# A nanobody against a Lactobacillaceae sugar-phosphatase

Target sugar-phosphatase: MIKAIATDMDGTFLNSQSTYDQTRFLTVYAELKRRGIAFIVASGNPVYQLQKTFAPVKDELVYVAENGVELVEGGQDVFVGQIAPAAVTGIVAEIAPIKGSRIILSGRHQAYALGKLPAAFRTIAERHYPGVKEVASLAEVVDPIVKIMLDVPGELTQPLMDQINHDYAGELTAVSSGYGNLDLIVAGMDKAAGLKHYLAHHQLEPAELMAFGDGQNDLTMLQLAGESYAMANGIDAVKQAAKYQTRSNDENGVLVAIEKMLAQN

Starting nanobody binder, numbered sequentially: QVQLVESGGGLVQPGGSLRLSCVDSRSNIEKYSSNWYRQAPGKERELVAALFRFGYKSYADSVKGRFTISRDNAKNTVYLQMRDLKPEDTAVYYCNLVSFALRGKTPWGQGTQVTVSS

Predicted starting complex, target first:
Amino acid sequence: MIKAIATDMDGTFLNSQSTYDQTRFLTVYAELKRRGIAFIVASGNPVYQLQKTFAPVKDELVYVAENGVELVEGGQDVFVGQIAPAAVTGIVAEIAPIKGSRIILSGRHQAYALGKLPAAFRTIAERHYPGVKEVASLAEVVDPIVKIMLDVPGELTQPLMDQINHDYAGELTAVSSGYGNLDLIVAGMDKAAGLKHYLAHHQLEPAELMAFGDGQNDLTMLQLAGESYAMANGIDAVKQAAKYQTRSNDENGVLVAIEKMLAQN
Amino acid sequence: QVQLVESGGGLVQPGGSLRLSCVDSRSNIEKYSSNWYRQAPGKERELVAALFRFGYKSYADSVKGRFTISRDNAKNTVYLQMRDLKPEDTAVYYCNLVSFALRGKTPWGQGTQVTVSS
């Protein structure tokens, strides 16, 4: 019996226009709620951005946000993987001397860019972190920080990642998208870790979890869930790892699969 | 604790050269990124050059092509070679060391005065 449903957002629940069928979702969600089935949003985006996306039911959903470092249920924090302020200070002190570097701190309530952002970068940052604030120094940042985003010259990506992962082993993990971007979060966290915390807290088994994904960062979540679904638009590794396949994100594949499960009881 | 001593400053004519040194007698300098800053009277301290422990170098636009940062790990010494000095380079020059293990940077030392005048 399914008791929880987890979905990735971009490329999974959201279509290629970054929207979803809200009326259809709310109809499905009402039935999930009646049956006591949780709907869990598992995303790399912050809780405040996800809450805007799900405004009609924002305080009812479960969020595994910022790639697992934020777990919010019923509008209340269950777990927040705050980066220690001293670690934030240390990272900024070492990175700031790099000419051309950019540092964005993801806080609980907004993101903070140290210094001025070029207009093109601001546009990109606003998409994922609405209301990003330019600050002159860390003294202006009072928000608990859950992620540090670094943009550095591409030749520095690997050396910095190795150095941070060595010096902060067990405290922070640095990961890269390849060419100059590094994300730092509290060590040991990802979507699957956040979901495991949820399952343990509610005394649920992986067999009671239905999950959807499309990309590399969904693999561990799909391996965790007993009822795992690859999107038709997903990469081959996801299709091979998942138990089932559903329609693409542009064909409401998540909602289609959930509706089918509900019809079968 | 790390304790840094800056030296090599002095009075020089425009176009001249100086080499600044920053010595650490207590730490293994190769474990750290090294920076040179300067502060002119009435101005804020500004970054001039950085040398990262894996070899990457970064310079302020105002000194690029004229200043070179380097280090000698055997002597635990960081250098700032300054060439083609200009009156606007007049300042007290400071070094510091940074590492993630320090969760910040070393305290400022006394610095070394560079004066460029005709």

Every structure and effect on binding described here is computed, not measured in an experiment.

## Hydrophobic side chains of CDR2 and CDR3

Q: With the starting binder as the reference, what does p.Tyr56Pro + p.Phe100Leu, in CDR2 and CDR3 respectively, do?

A: Predicted affinity decreases. In the reference, Tyr56 rests on target Leu156, while Phe100 lies against target Ile91, Glu94, Gln163, Ile164, Asp167 and Tyr168. The variant loses both rings and cannot be placed reliably, and this step does not separate the two changes.

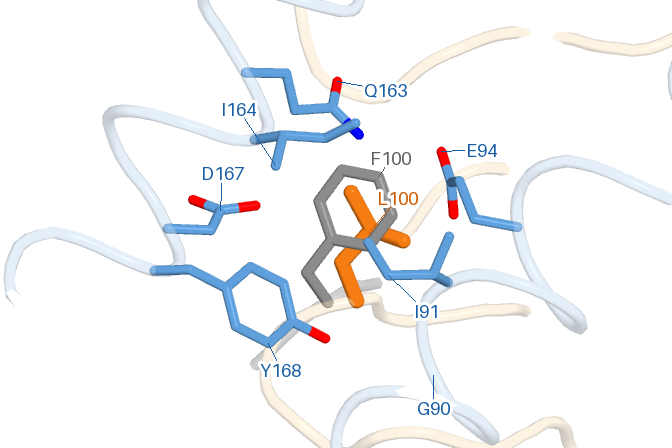
The p.Phe100Leu change near target Ile91, Glu94 and Tyr168, with the old side chain gray, the new one orange and target residues blue. Here and below, any dashes link polar atoms that lie close in one sampled model; the text counts only contacts that most of the models share.

Q: What about p.Phe100Asp?

A: It lowers predicted affinity. No dependable pose emerges, but aspartate would put negative charge near target Glu94 and Asp167, so repulsion is plausible.

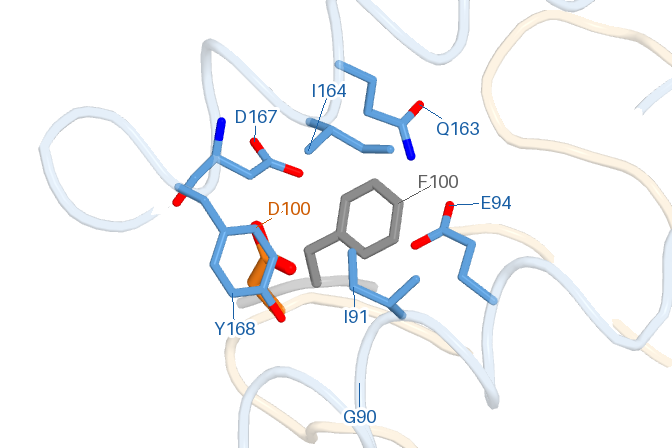
The p.Phe100Asp variant laid onto the reference pose, near target Glu94, Asp167 and Tyr168.

Q: How does p.Phe100Leu fare alone?

A: Predicted affinity decreases, even with binder Tyr56 intact. The pose is uncertain, though branched leucine may fit poorly where a flat ring lay against the target's helices.

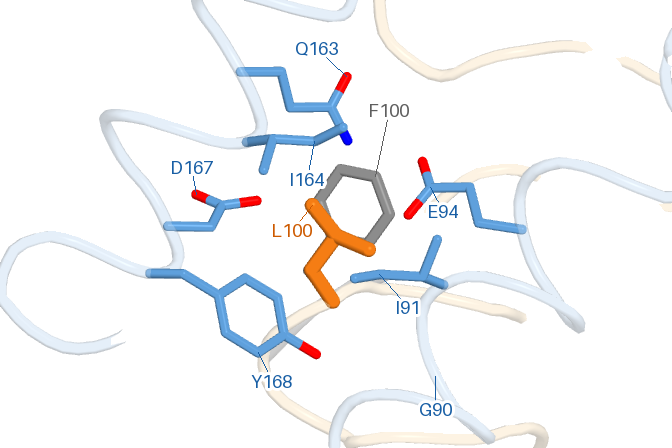
The p.Phe100Leu change among target Ile91, Ile164 and Tyr168.

Q: What follows from p.Val98Ser, also in CDR3?

A: Predicted affinity falls. Val98 leans on target Glu94, and the smaller, polar serine may lose that support, although no reliable pose confirms this.

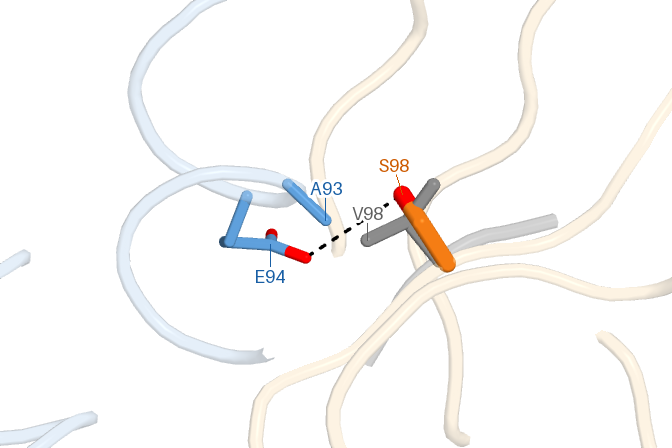
The p.Val98Ser change beside target Ala93 and Glu94.

Q: What does p.Phe52Leu do in CDR2?

A: Predicted affinity increases greatly, and this variant becomes the reference. Phe52 touches target Glu94, Pro97 and Ile98, whereas leucine keeps only Ile98. Lost contacts do not explain a gain; perhaps the smaller side chain lets its neighbors settle more comfortably.

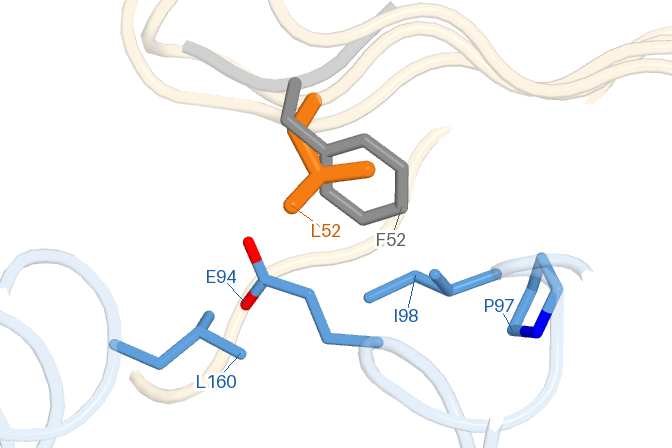
The p.Phe52Leu change with target Glu94, Pro97, Ile98 and Leu160.

## CDR3 and its surroundings

Q: With Leu52 in place, how does p.Ser99Tyr in CDR3 fare?

A: Predicted affinity decreases sharply. Ser99 only grazes target Glu94, and the variant has no clear placement. A bulky ring may crowd the interface or reshape the loop.

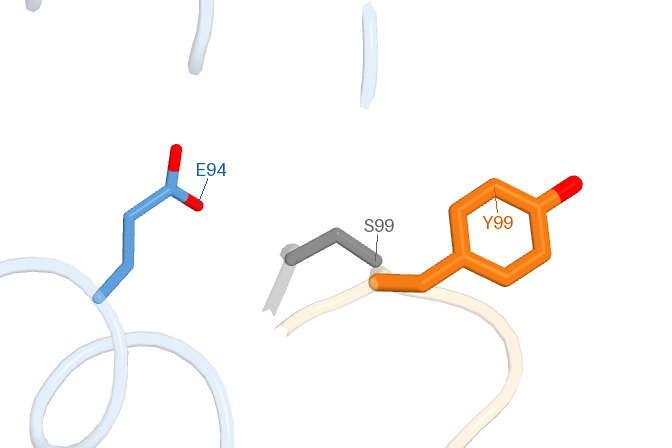
The p.Ser99Tyr change near target Glu94.

Q: What is the effect of p.Asn35Lys in CDR1?

A: There is a large decrease in predicted affinity. Asn35 sits against target Pro97, whose nonpolar ring probably suits a long, charged lysine poorly. The variant's own contacts are uncertain.

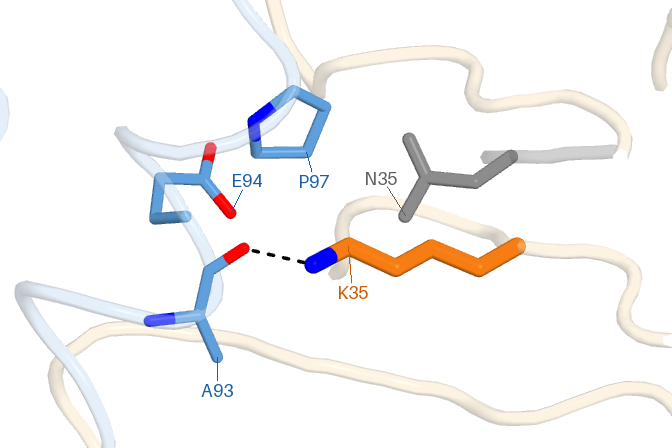
The p.Asn35Lys change beside target Ala93, Glu94 and Pro97.

Q: What happens with p.Arg103Tyr in CDR3?

A: Predicted affinity decreases. Arg103 lies against target Ala86 and Tyr168 and forms a salt bridge with Glu171. Tyrosine keeps the packing and adds target Ala87, which apparently cannot replace the charge pair.

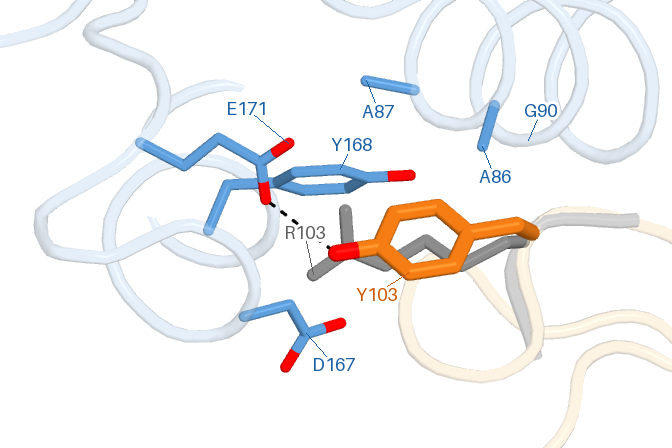
The p.Arg103Tyr change with target Ala86, Ala87, Tyr168 and Glu171.

Q: How does p.Tyr56Gln + p.Phe100Leu compare with the reference?

A: Predicted affinity drops steeply. Tyr56 now rests on target Glu155 as well as Leu156, and the variant gives no trustworthy pose. Leu100 was unfavorable alone in the starting binder, but the share due to Gln56 is unknown.

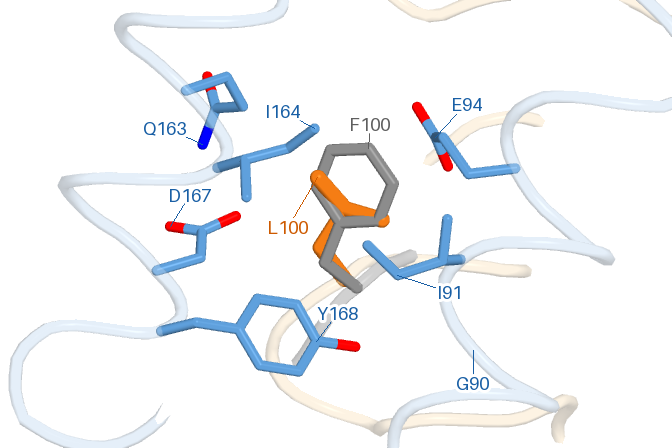
The p.Phe100Leu change near target Glu94, Gln163 and Tyr168.

Q: And p.Arg103Asn?

A: This step decreases predicted affinity. The short, neutral asparagine merely brushes target Ala86 and Thr89. Like tyrosine, it loses the salt bridge to target Glu171, suggesting that arginine's charge and reach matter.

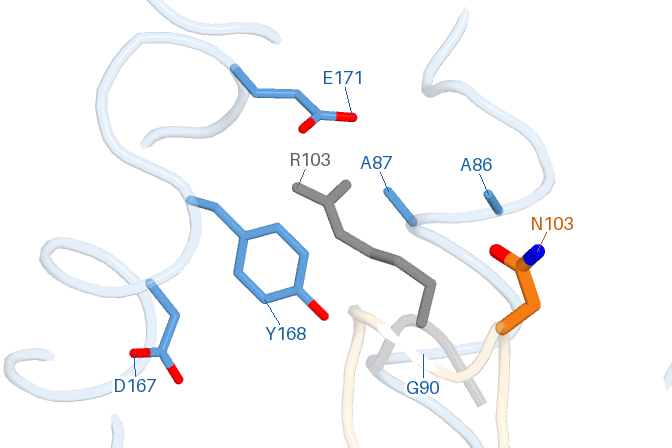
The p.Arg103Asn change with target Ala86, Tyr168 and Glu171.

Q: What comes of the adjacent CDR3 changes p.Ser99Phe + p.Phe100Tyr?

A: Predicted affinity decreases greatly, and the binding arrangement is unresolved. The result resembles that for a ring at binder position 99 alone, but the hydroxyl added at position 100 could also contribute.

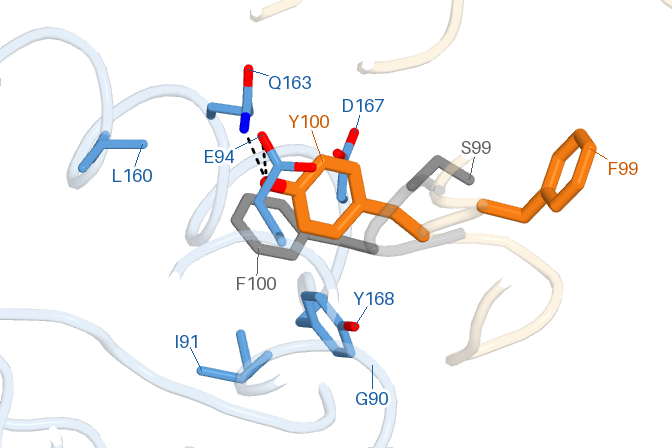
The p.Ser99Phe + p.Phe100Tyr changes near target Glu94, Leu160, Gln163 and Tyr168.

## The loops around target Glu94, Ile98 and Gln163

Q: What does p.Ser33Asn do in CDR1?

A: Predicted affinity increases, making this the new reference. Ser33 hydrogen-bonds to target Glu94, whereas asparagine only skims Glu94 and Gln163. Binder Phe100 also loses its packing against target Ile91, Glu94 and Gln163. These losses leave the improvement unexplained.

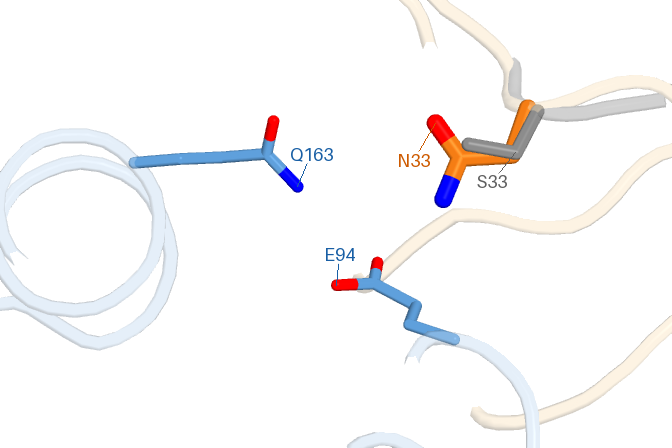
The p.Ser33Asn change near target Glu94 and Gln163.

Q: With Asn33 carried forward, how does p.Leu52Ile in CDR2 fare?

A: Predicted affinity goes down. Both isomers touch target Ile98, so the contacts do not distinguish them. Isoleucine branches nearer the backbone, which may fit less well.

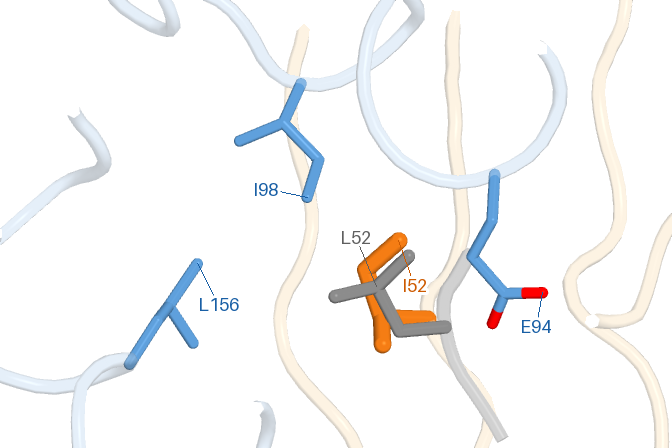
The p.Leu52Ile change with target Glu94, Ile98 and Leu156.

Q: What results from p.Phe54His + p.Gly104Ala, in CDR2 and CDR3?

A: Predicted affinity falls sharply. Phe54 covers target Leu156, Pro159 and Leu160, while Gly104 lightly touches target Gly90 and Ala93. Histidine may be too polar for its hydrophobic patch, or alanine may crowd the nearby helix. With paired changes and no reliable pose, neither explanation is established.

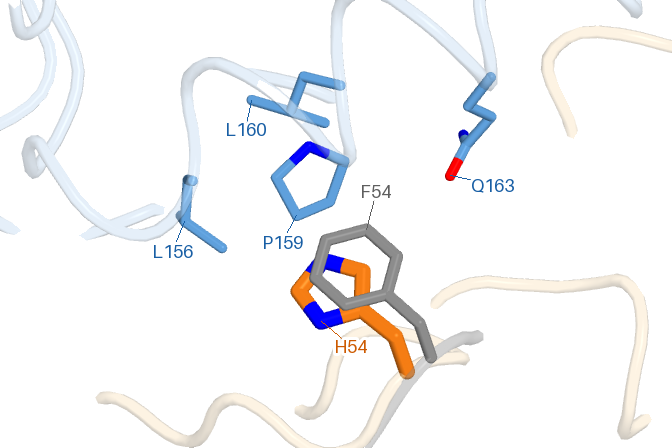
The p.Phe54His change beside target Leu156, Pro159 and Leu160.

Q: What about p.Ser58Gly + p.Gly104Ser, in the same loops?

A: A large decrease in predicted affinity follows, with no settled pose. Glycine lacks the hydroxyl with which Ser58 can hydrogen-bond to the backbone of target Lys99. Binder Gly104 is again replaced, but its role is never isolated.

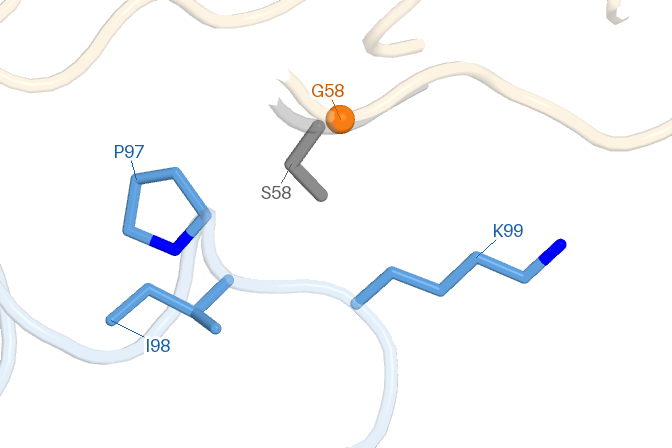
The p.Ser58Gly change near target Pro97, Ile98 and Lys99.

Q: How does the binder respond to p.Arg53Thr in CDR2?

A: Its predicted affinity decreases greatly. Arg53 lies along target Gln163 and forms a salt bridge with Asp167, while threonine scarcely reaches Gln163. Binder Asn33 gains a hydrogen bond to target Glu94, and binder Phe100 regains target Ile91 and Glu94, but the lost charge pair seems to outweigh these.

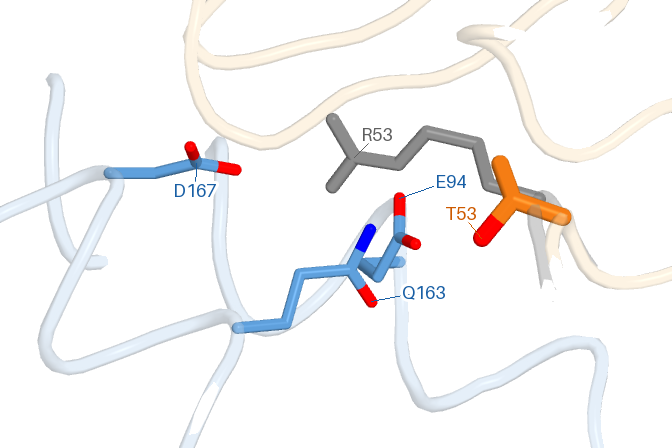
The p.Arg53Thr change with target Glu94, Gln163 and Asp167.

Q: What does p.Lys31Ser + p.Phe100Ser, in CDR1 and CDR3, do?

A: Predicted affinity increases, and both changes enter the reference. Neither residue at binder position 31 contacts the target steadily. Ser100 keeps the backbone hydrogen bond to target Glu94 and the packing against Asp167 and Tyr168, while binder Arg103 regains contact with target Tyr168. The ring thus seems dispensable in this setting, though neither change can be credited alone.

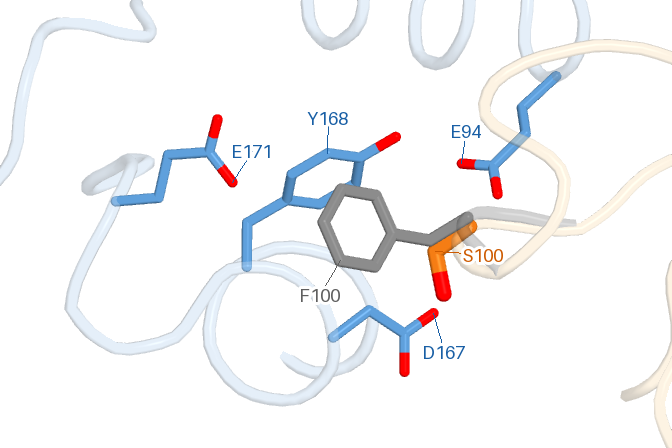
The p.Phe100Ser change near target Glu94, Asp167, Tyr168 and Glu171.

## The whole interface

The best design carries p.Lys31Ser + p.Ser33Asn + p.Phe52Leu + p.Phe100Ser. Its predicted affinity is far above that of the starting binder, and its interface is modelled with moderate confidence.

Its sequence: QVQLVESGGGLVQPGGSLRLSCVDSRSNIESYNSNWYRQAPGKERELVAALLRFGYKSYADSVKGRFTISRDNAKNTVYLQMRDLKPEDTAVYYCNLVSSALRGKTPWGQGTQVTVSS

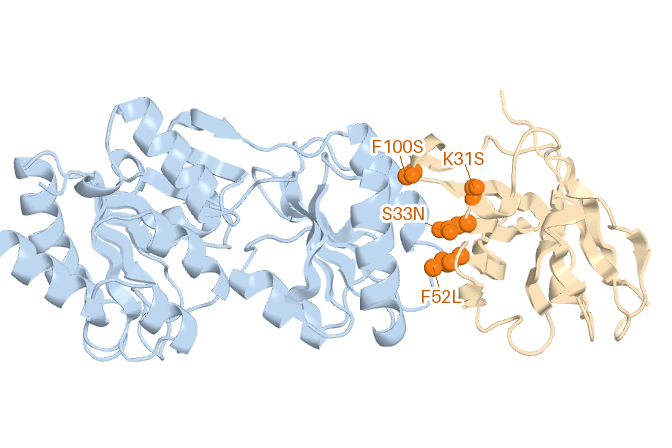
The final complex, with the target pale blue, the binder pale orange and side chains that differ from the start as orange spheres.

The predictions favor arginines at binder positions 53 and 103, paired with target Asp167 and Glu171. They also favor leucine at binder position 52, against target Ile98, over phenylalanine or isoleucine.

In the model, binder Phe54 and Tyr56 supply aromatic cover around target Leu156, and binder Val98 rests on target Ala93 and Glu94. Binder Asn35, Leu47 and Ala50 surround target Pro97, while binder Ser58 and Asp61 hold target Lys99 by a hydrogen bond and a salt bridge. Among these, only Asn35 and Val98 are supported by single changes.

Asparagine is preferred to serine at binder position 33. Position 100 bonds through its backbone and accepts serine alongside Ser31 and Asn33, although leucine and aspartate are disfavored in the starting binder.

For the binder, the predictions argue against neutral replacements for either arginine, a ring at 99, lysine at 35 and serine at 98. More tentatively, since the evidence comes from paired changes, they favor leaving Phe54, Tyr56, Ser58 and Gly104 intact.